# Fitting a nanobody to the active-site face of thioredoxin

An exposed tryptophan, a cysteine followed by two prolines, and loops with accessible backbone groups pose a mixed chemical problem: a binder must cover nonpolar surface while supplying hydrogen-bond partners nearby. Here that surface belongs to thioredoxin from Mycoplasmopsis, and the binder is a nanobody of 121 residues. All structures and outcomes are computed, and none has been confirmed by experiment.

Target sequence: MFQEINTDEFKQNVLPNNKGKFILVFHALWCPPCRQFKNPLTELAEKDGVQVYRINVDENPSLAAEYRVSSIPAWFIYNNGEVAYNGGGYLPYEEIKKVFDSVK

Starting nanobody: EVQLVESGGGTVQPGGSLRLSCEVSGTTSTDYIAGWDRQAPGKQRELVATIYPDGRTTYADSVKGRFAISRDKDKNTVYLEMNNLKPEDTAVYYCDVKWLSEDETHFDISWGQGTQVTVSS

A model of the two together, with the target as the first chain:
Amino acid sequence: MFQEINTDEFKQNVLPNNKGKFILVFHALWCPPCRQFKNPLTELAEKDGVQVYRINVDENPSLAAEYRVSSIPAWFIYNNGEVAYNGGGYLPYEEIKKVFDSVK
Amino acid sequence: EVQLVESGGGTVQPGGSLRLSCEVSGTTSTDYIAGWDRQAPGKQRELVATIYPDGRTTYADSVKGRFAISRDKDKNTVYLEMNNLKPEDTAVYYCDVKWLSEDETHFDISWGQGTQVTVSS
């Protein structure tokens, strides 16, 4: 599942209810590498059943500040309700899959 | 390294005007996206204005027609002109700049430490 969400959806629905492994991604519409990263992330969601949540930093600046986002795309792999990996930048599908699978 | 220094904040009466400045140093590039955010006590941080390298600008609805973002590329400085100020404009204002990394895999973001604007009678 690939979903665009806002701060309230993440804090009230996703984080309390998803204790598995998922990716949270920060992006902006003016960011070409973020737009390119959508394809690998969609592939990960469709082929591997990964839950992918995406947050627009222009519409959610408080959440971006809370995560101290200093570059985009910024992405965080959650496991068991906690951040287990902090990554950044575009990666092709095979590389992001390798990183995701490495998180235990 | 890239440094941003805000100035021009202060206290004004309702209806007053201020001009904020953000000097960008530590880079020779002027091909960046620049913007201003603000955060009032107890409120969410809010994007206020953005200026793109081609000169296009965008604004939050709450400030349209009152605020103007601009840039002087010779001085590598970004401005926010604030007119018709209201008490709800009281906040710490932060400038930021965003530029594409050399390998084009991401945008890096730098921001200033903020300048206080207070609008009160």

Numbering is sequential along each chain and follows no antibody scheme. Initially, binder Ile33 (CDR1), Tyr52 (CDR2), Lys98 and Phe107 (both CDR3) gather around target Trp30. The CDR3 backbone at Thr105, Phe107 and Ile109 hydrogen-bonds to the target backbone at Tyr90, Ile72 and Ser70, respectively. Framework residues Arg45, Leu47 and Trp111 extend the interface.

## 1. K98R and L100F

Is the K98R, L100F candidate predicted to bind better or worse than the starting design?

Prediction: Far worse. Binder Lys98 originally lies against target Trp30, and binder Leu100 against target Pro33. With both enlarged, the nanobody cannot be placed reliably. Crowding is plausible, but neither edit can be singled out. The starting sequence remains the working design.

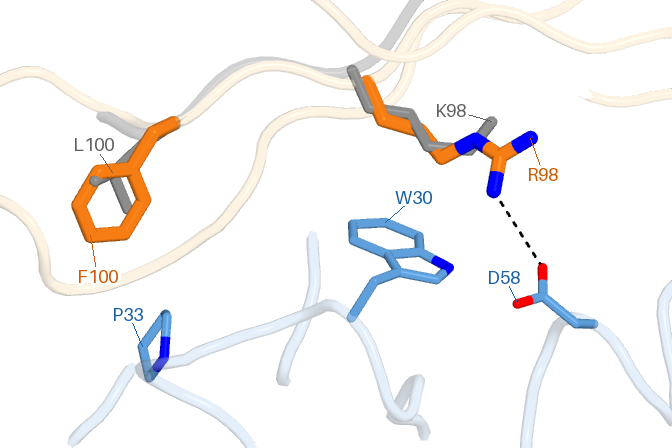
Binder edits K98R and L100F, with old side chains gray, new ones orange, and target Trp30, Pro33 and Asp58 blue. The close-ups each come from a single predicted structure, whose polar contacts are dashed; the discussion ignores those that don't recur across predictions.

## 2. H106R and F107Y

Is the H106R, F107Y candidate expected to bind worse?

Prediction: No, better. Binder His106 only grazes the target, whereas Arg106 rests against target Ser71. Binder Tyr107, like the phenylalanine, covers target Trp30, Cys31, Pro32 and Pro33 and keeps the backbone bond to Ile72. The gain could come from arginine's reach, the added hydroxyl or both. Both edits enter the working design.

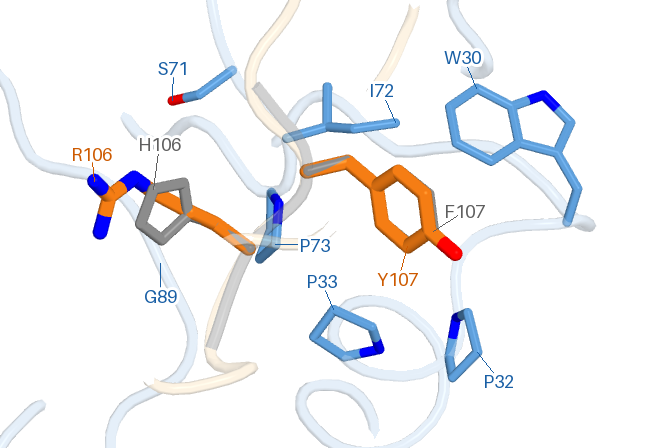
F107Y and H106R, with target Trp30, Pro32, Pro33, Ser71 and Ile72.

## 3. L100Y and Y107Q

True or false: L100Y with Y107Q would outperform the working design in modelled binding.

Prediction: False, it would underperform badly. Binder Leu100 and Tyr107 both meet target Pro33 beforehand, and afterwards no dependable binding arrangement emerges. Glutamine probably covers this nonpolar patch poorly, though the bulkier Tyr100 may also interfere. Neither edit is kept.

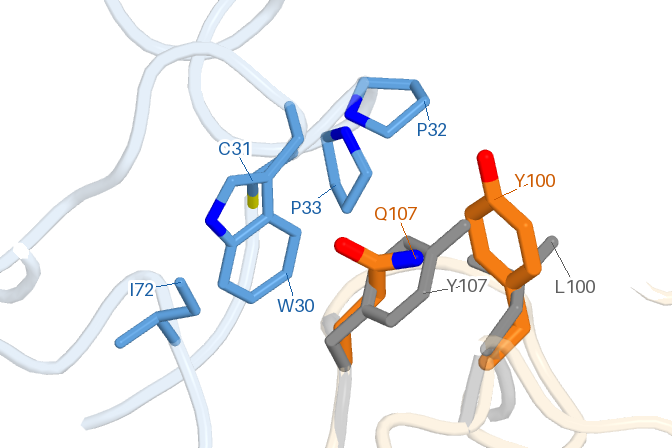
Y107Q and L100Y, with target Trp30 through Pro33 and Ile72.

## 4. I33S and Y52F

Is the I33S, Y52F candidate likely to gain or lose predicted affinity?

Prediction: Likely to lose a great deal. Binder Ile33 and Tyr52 both touch target Trp30, and neither replacement holds a steady contact. Small, polar serine may leave the indole ring uncovered, but this pair alone cannot assign the loss. The working design stands.

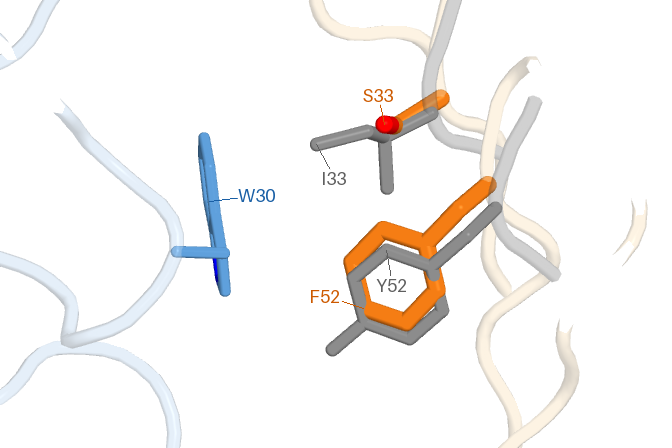
Y52F and I33S, with target Trp30.

## 5. Y107R

Briefly, what does Y107R do to computed binding?

Prediction: Impairs it severely. Binder Tyr107 spans target Trp30 through Pro33, while with arginine the position of the whole nanobody becomes uncertain. A flexible, charged chain seems a poor substitute for a ring against tryptophan and proline. Tyr107 stays.

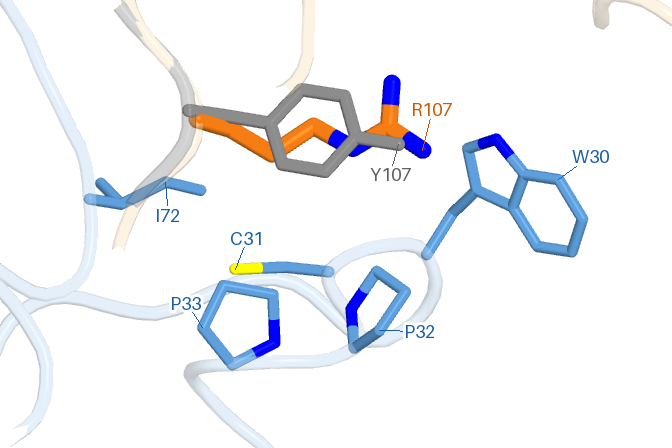
Y107R, with target Trp30 through Pro33 and Ile72.

## 6. Y52A and K98L

Should the Y52A, K98L candidate be expected to bind better or worse than the working design?

Prediction: Worse; binding drops sharply. Both original binder residues flank target Trp30, and the candidate yields no trustworthy complex. Alanine removes a ring, while leucine trades a long, charged chain for a shorter, branched one. Either could spoil the fit around the indole, and both are discarded.

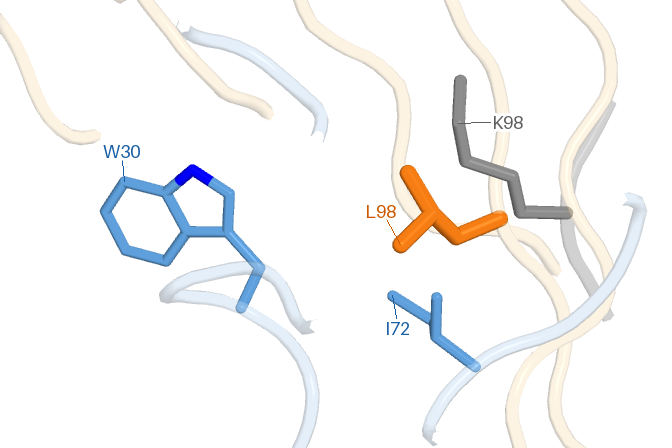
K98L, with target Trp30 and Ile72.

## 7. I109L

Is the I109L candidate predicted to bind worse?

Prediction: Yes, far worse. Binder Leu109 keeps isoleucine's backbone bond to target Ser70 and its contacts with Ser70 and Ser71, and even adds Val69. Elsewhere, however, binder Arg45 loses contact with target Pro61. Moving the side-chain branch may shift how the nanobody sits, although the local contacts do not explain so large a loss. Ile109 stays.

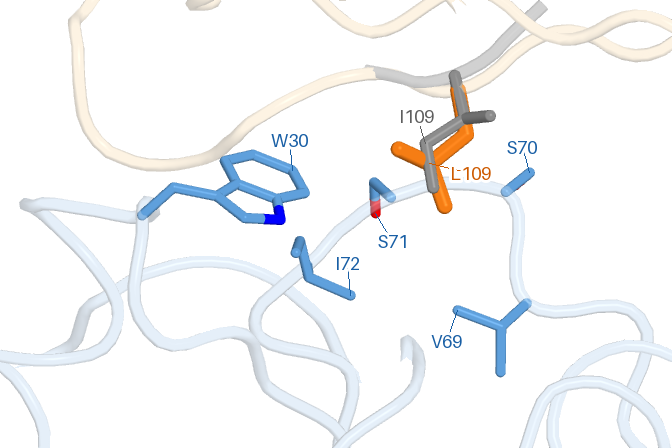
I109L, with target Trp30 and Val69 through Ile72.

## 8. R106D and D108Y

True or false: R106D with D108Y would beat the working design in predicted binding.

Prediction: False, it would fall far short. Binder Arg106 leans on target Ser71, and binder Asp108 skims target Ser70 and Ser71. After the edits, no placement is convincing. The charge reversal or the new ring might disturb the backbone-bonded stretch of CDR3. Neither is carried forward.

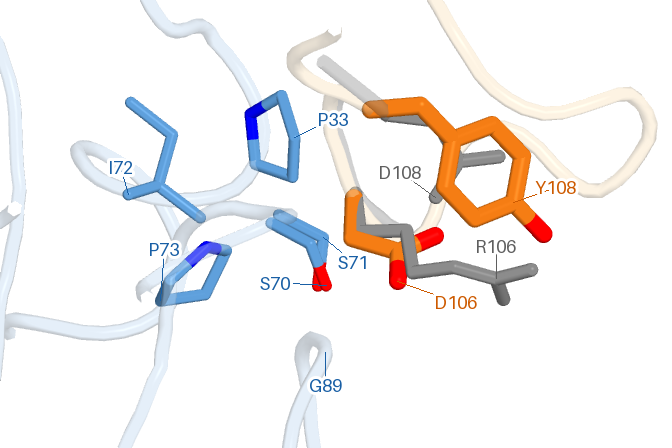
R106D and D108Y, with target Pro33, Ser70 through Pro73 and Gly89.

## 9. Y52F

Is Y52F alone likely to gain or lose modelled affinity?

Prediction: Likely to gain. Binder Phe52 meets target Trp30 as tyrosine does, suggesting that the ring supplies the useful contact and the hydroxyl carries a cost. This also implicates I33S, alone or in combination, in the loss for candidate 4. Phe52 joins the working design.

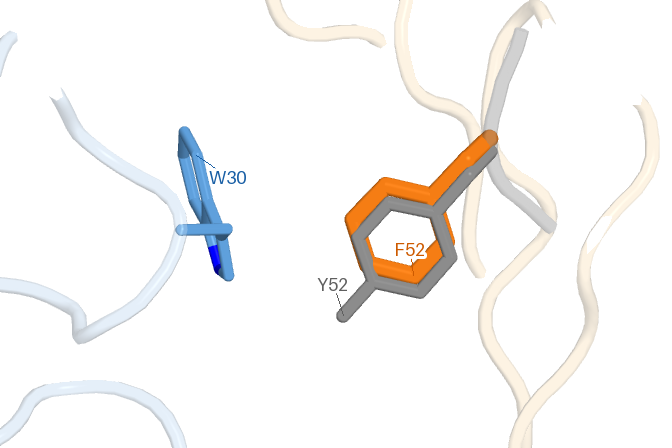
Y52F, with target Trp30.

## 10. I33V and W99I

In short, how do I33V and W99I affect predicted binding?

Prediction: They improve it. Binder Val33 preserves isoleucine's contact with target Trp30 using a smaller nonpolar side chain. Binder position 99 has no lasting target contact before or after, so any effect there is presumably indirect. The contacts do not reveal which edit helps, and both are kept.

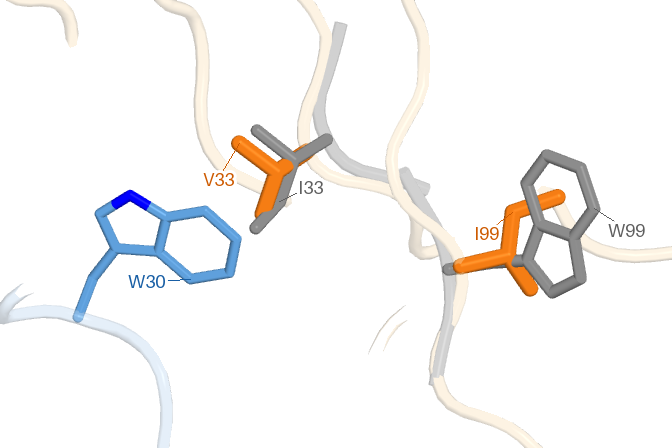
I33V and W99I, with target Trp30.

## 11. E104Y and I109L

Will computed binding be worse with E104Y and I109L?

Prediction: Yes, worse. Binder position 104 only brushes target Pro33 as either residue, and binder Leu109 retains the backbone bond to target Ser70 and the contacts with Ser70 and Ser71. These contacts leave the decline unexplained, though candidate 7 makes leucine the likelier cause. The working design is unchanged.

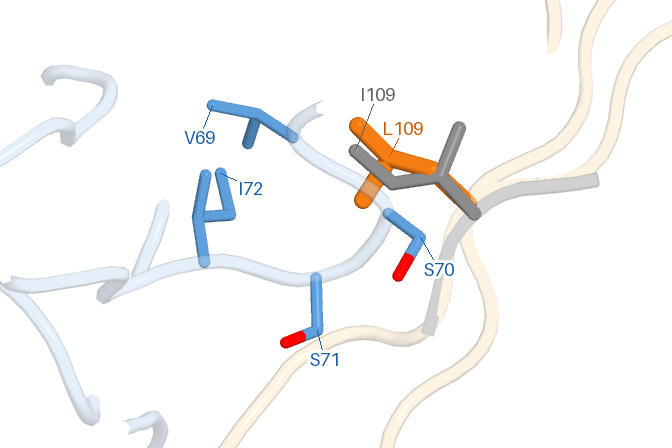
I109L, with target Val69 through Ile72.

## 12. F52W and E104D

True or false: the F52W, E104D candidate is expected to bind better than the working design.

Prediction: False, it would do much worse. Binder Trp52 still touches target Trp30, and binder Asp104, like glutamate, hardly reaches target Pro33. However, binder Trp111 loses contact with target Ser70. The larger ring may displace the nanobody, but a contribution from E104D cannot be excluded. Both edits are dropped.

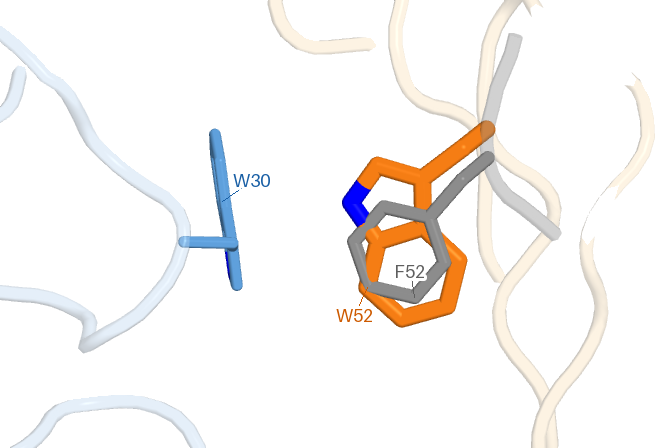
F52W, with target Trp30.

## 13. T105R

Is T105R likely to raise or lower predicted affinity?

Prediction: Likely neither; affinity probably holds. Threonine and arginine at binder position 105 both lie against target Tyr90 and hydrogen-bond to its backbone. That bond uses the binder's main chain, which may explain the tolerance for such different side chains. The working design keeps Thr105.

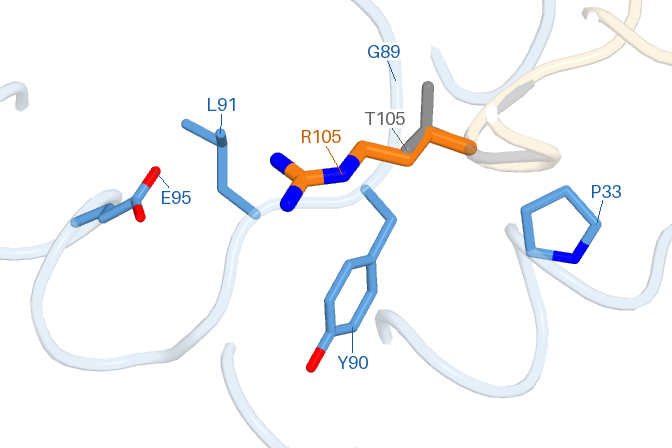
T105R, with target Pro33, Gly89, Tyr90, Leu91 and Glu95.

## 14. V33T and F52N

Briefly, what do V33T and F52N do to modelled binding?

Prediction: They impair it greatly. Both binder positions let go of target Trp30. The framework suffers too: binder Arg45 loses its hydrogen bond and contact with target Ser62, and binder Leu47 leaves target Asp58. Polar replacements probably cover the indole poorly and loosen the wider interface. Neither is adopted.

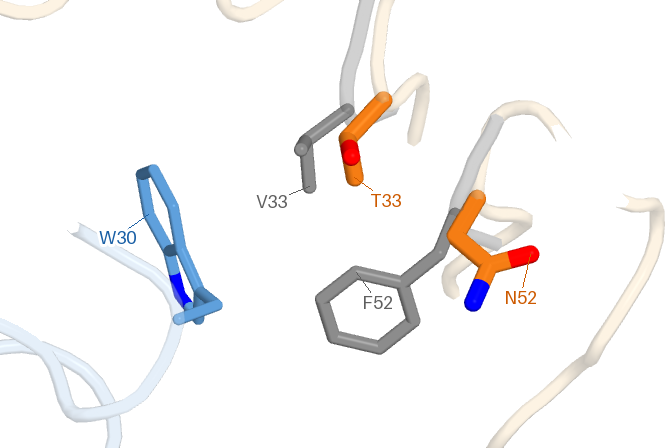
V33T and F52N, with target Trp30.

## 15. Y107M

Is Y107M expected to bind better or worse than the working design?

Prediction: Worse; binding drops. Binder Met107 keeps the backbone bond to target Ile72 and the contacts with Trp30, Cys31 and Pro33, but misses Pro32. Its nonpolar chain appears to suit the patch better than arginine does, while lacking a ring's breadth. Tyr107 remains.

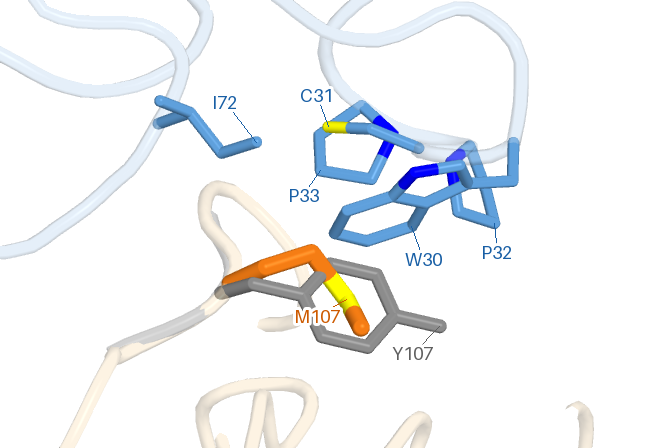
Y107M, with target Trp30 through Pro33 and Ile72.

## 16. V33I and L100P

Is the V33I, L100P candidate predicted to bind worse?

Prediction: Yes, worse. Binder Ile33 touches target Trp30 as valine does, but binder Pro100 gives up leucine's contact with target Pro33. Binder Thr105 also stops resting against target Tyr90, and binder Tyr107 loses target Cys31. Proline may reshape CDR3, though undoing I33V could contribute. Neither edit is retained.

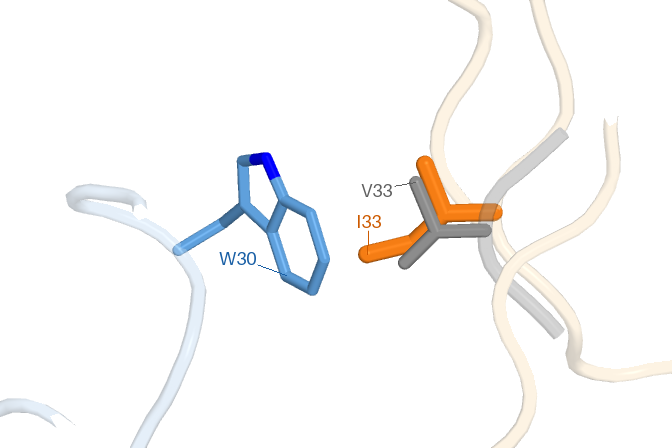
V33I, with target Trp30.

## What this target wants from a binder

The best design is candidate 10, which carries I33V, Y52F, W99I, H106R and F107Y. It is predicted to bind far better than the start, with a confidently modelled interface.

Final nanobody: EVQLVESGGGTVQPGGSLRLSCEVSGTTSTDYVAGWDRQAPGKQRELVATIFPDGRTTYADSVKGRFAISRDKDKNTVYLEMNNLKPEDTAVYYCDVKILSEDETRYDISWGQGTQVTVSS

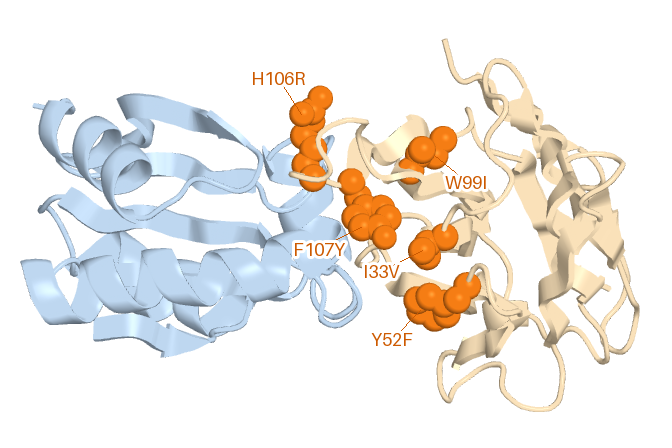
The final complex, with the target pale blue, the binder pale orange and side chains that differ from the start as orange spheres.

The predictions favor nonpolar cover of moderate size around target Trp30, supplied by binder Val33 and Phe52 alongside Lys98. They favor an aromatic ring at binder position 107, spanning target Trp30 through Pro33, with binder Leu100 beside that last proline.

They also favor preserving the backbone bonds from binder positions 105, 107 and 109 to target Tyr90, Ile72 and Ser70. In the binder, position 105 accepts threonine or arginine, while 109 prefers isoleucine to leucine. Binder Arg106 reaches target Ser71 and Gly89, although its benefit is never separated from that of Tyr107. Framework Gln44 and Arg45 hold target Ser62, binder Leu47 meets target Asp58, and binder Trp111 covers target Val69 and Ser70.

The clearest edits to avoid, each tested alone, are Y107R, Y107M and I109L. Paired edits argue less directly against polar residues at binder position 33, small or oversized ones at 52, replacing Lys98 or Leu100, and combining R106D with D108Y.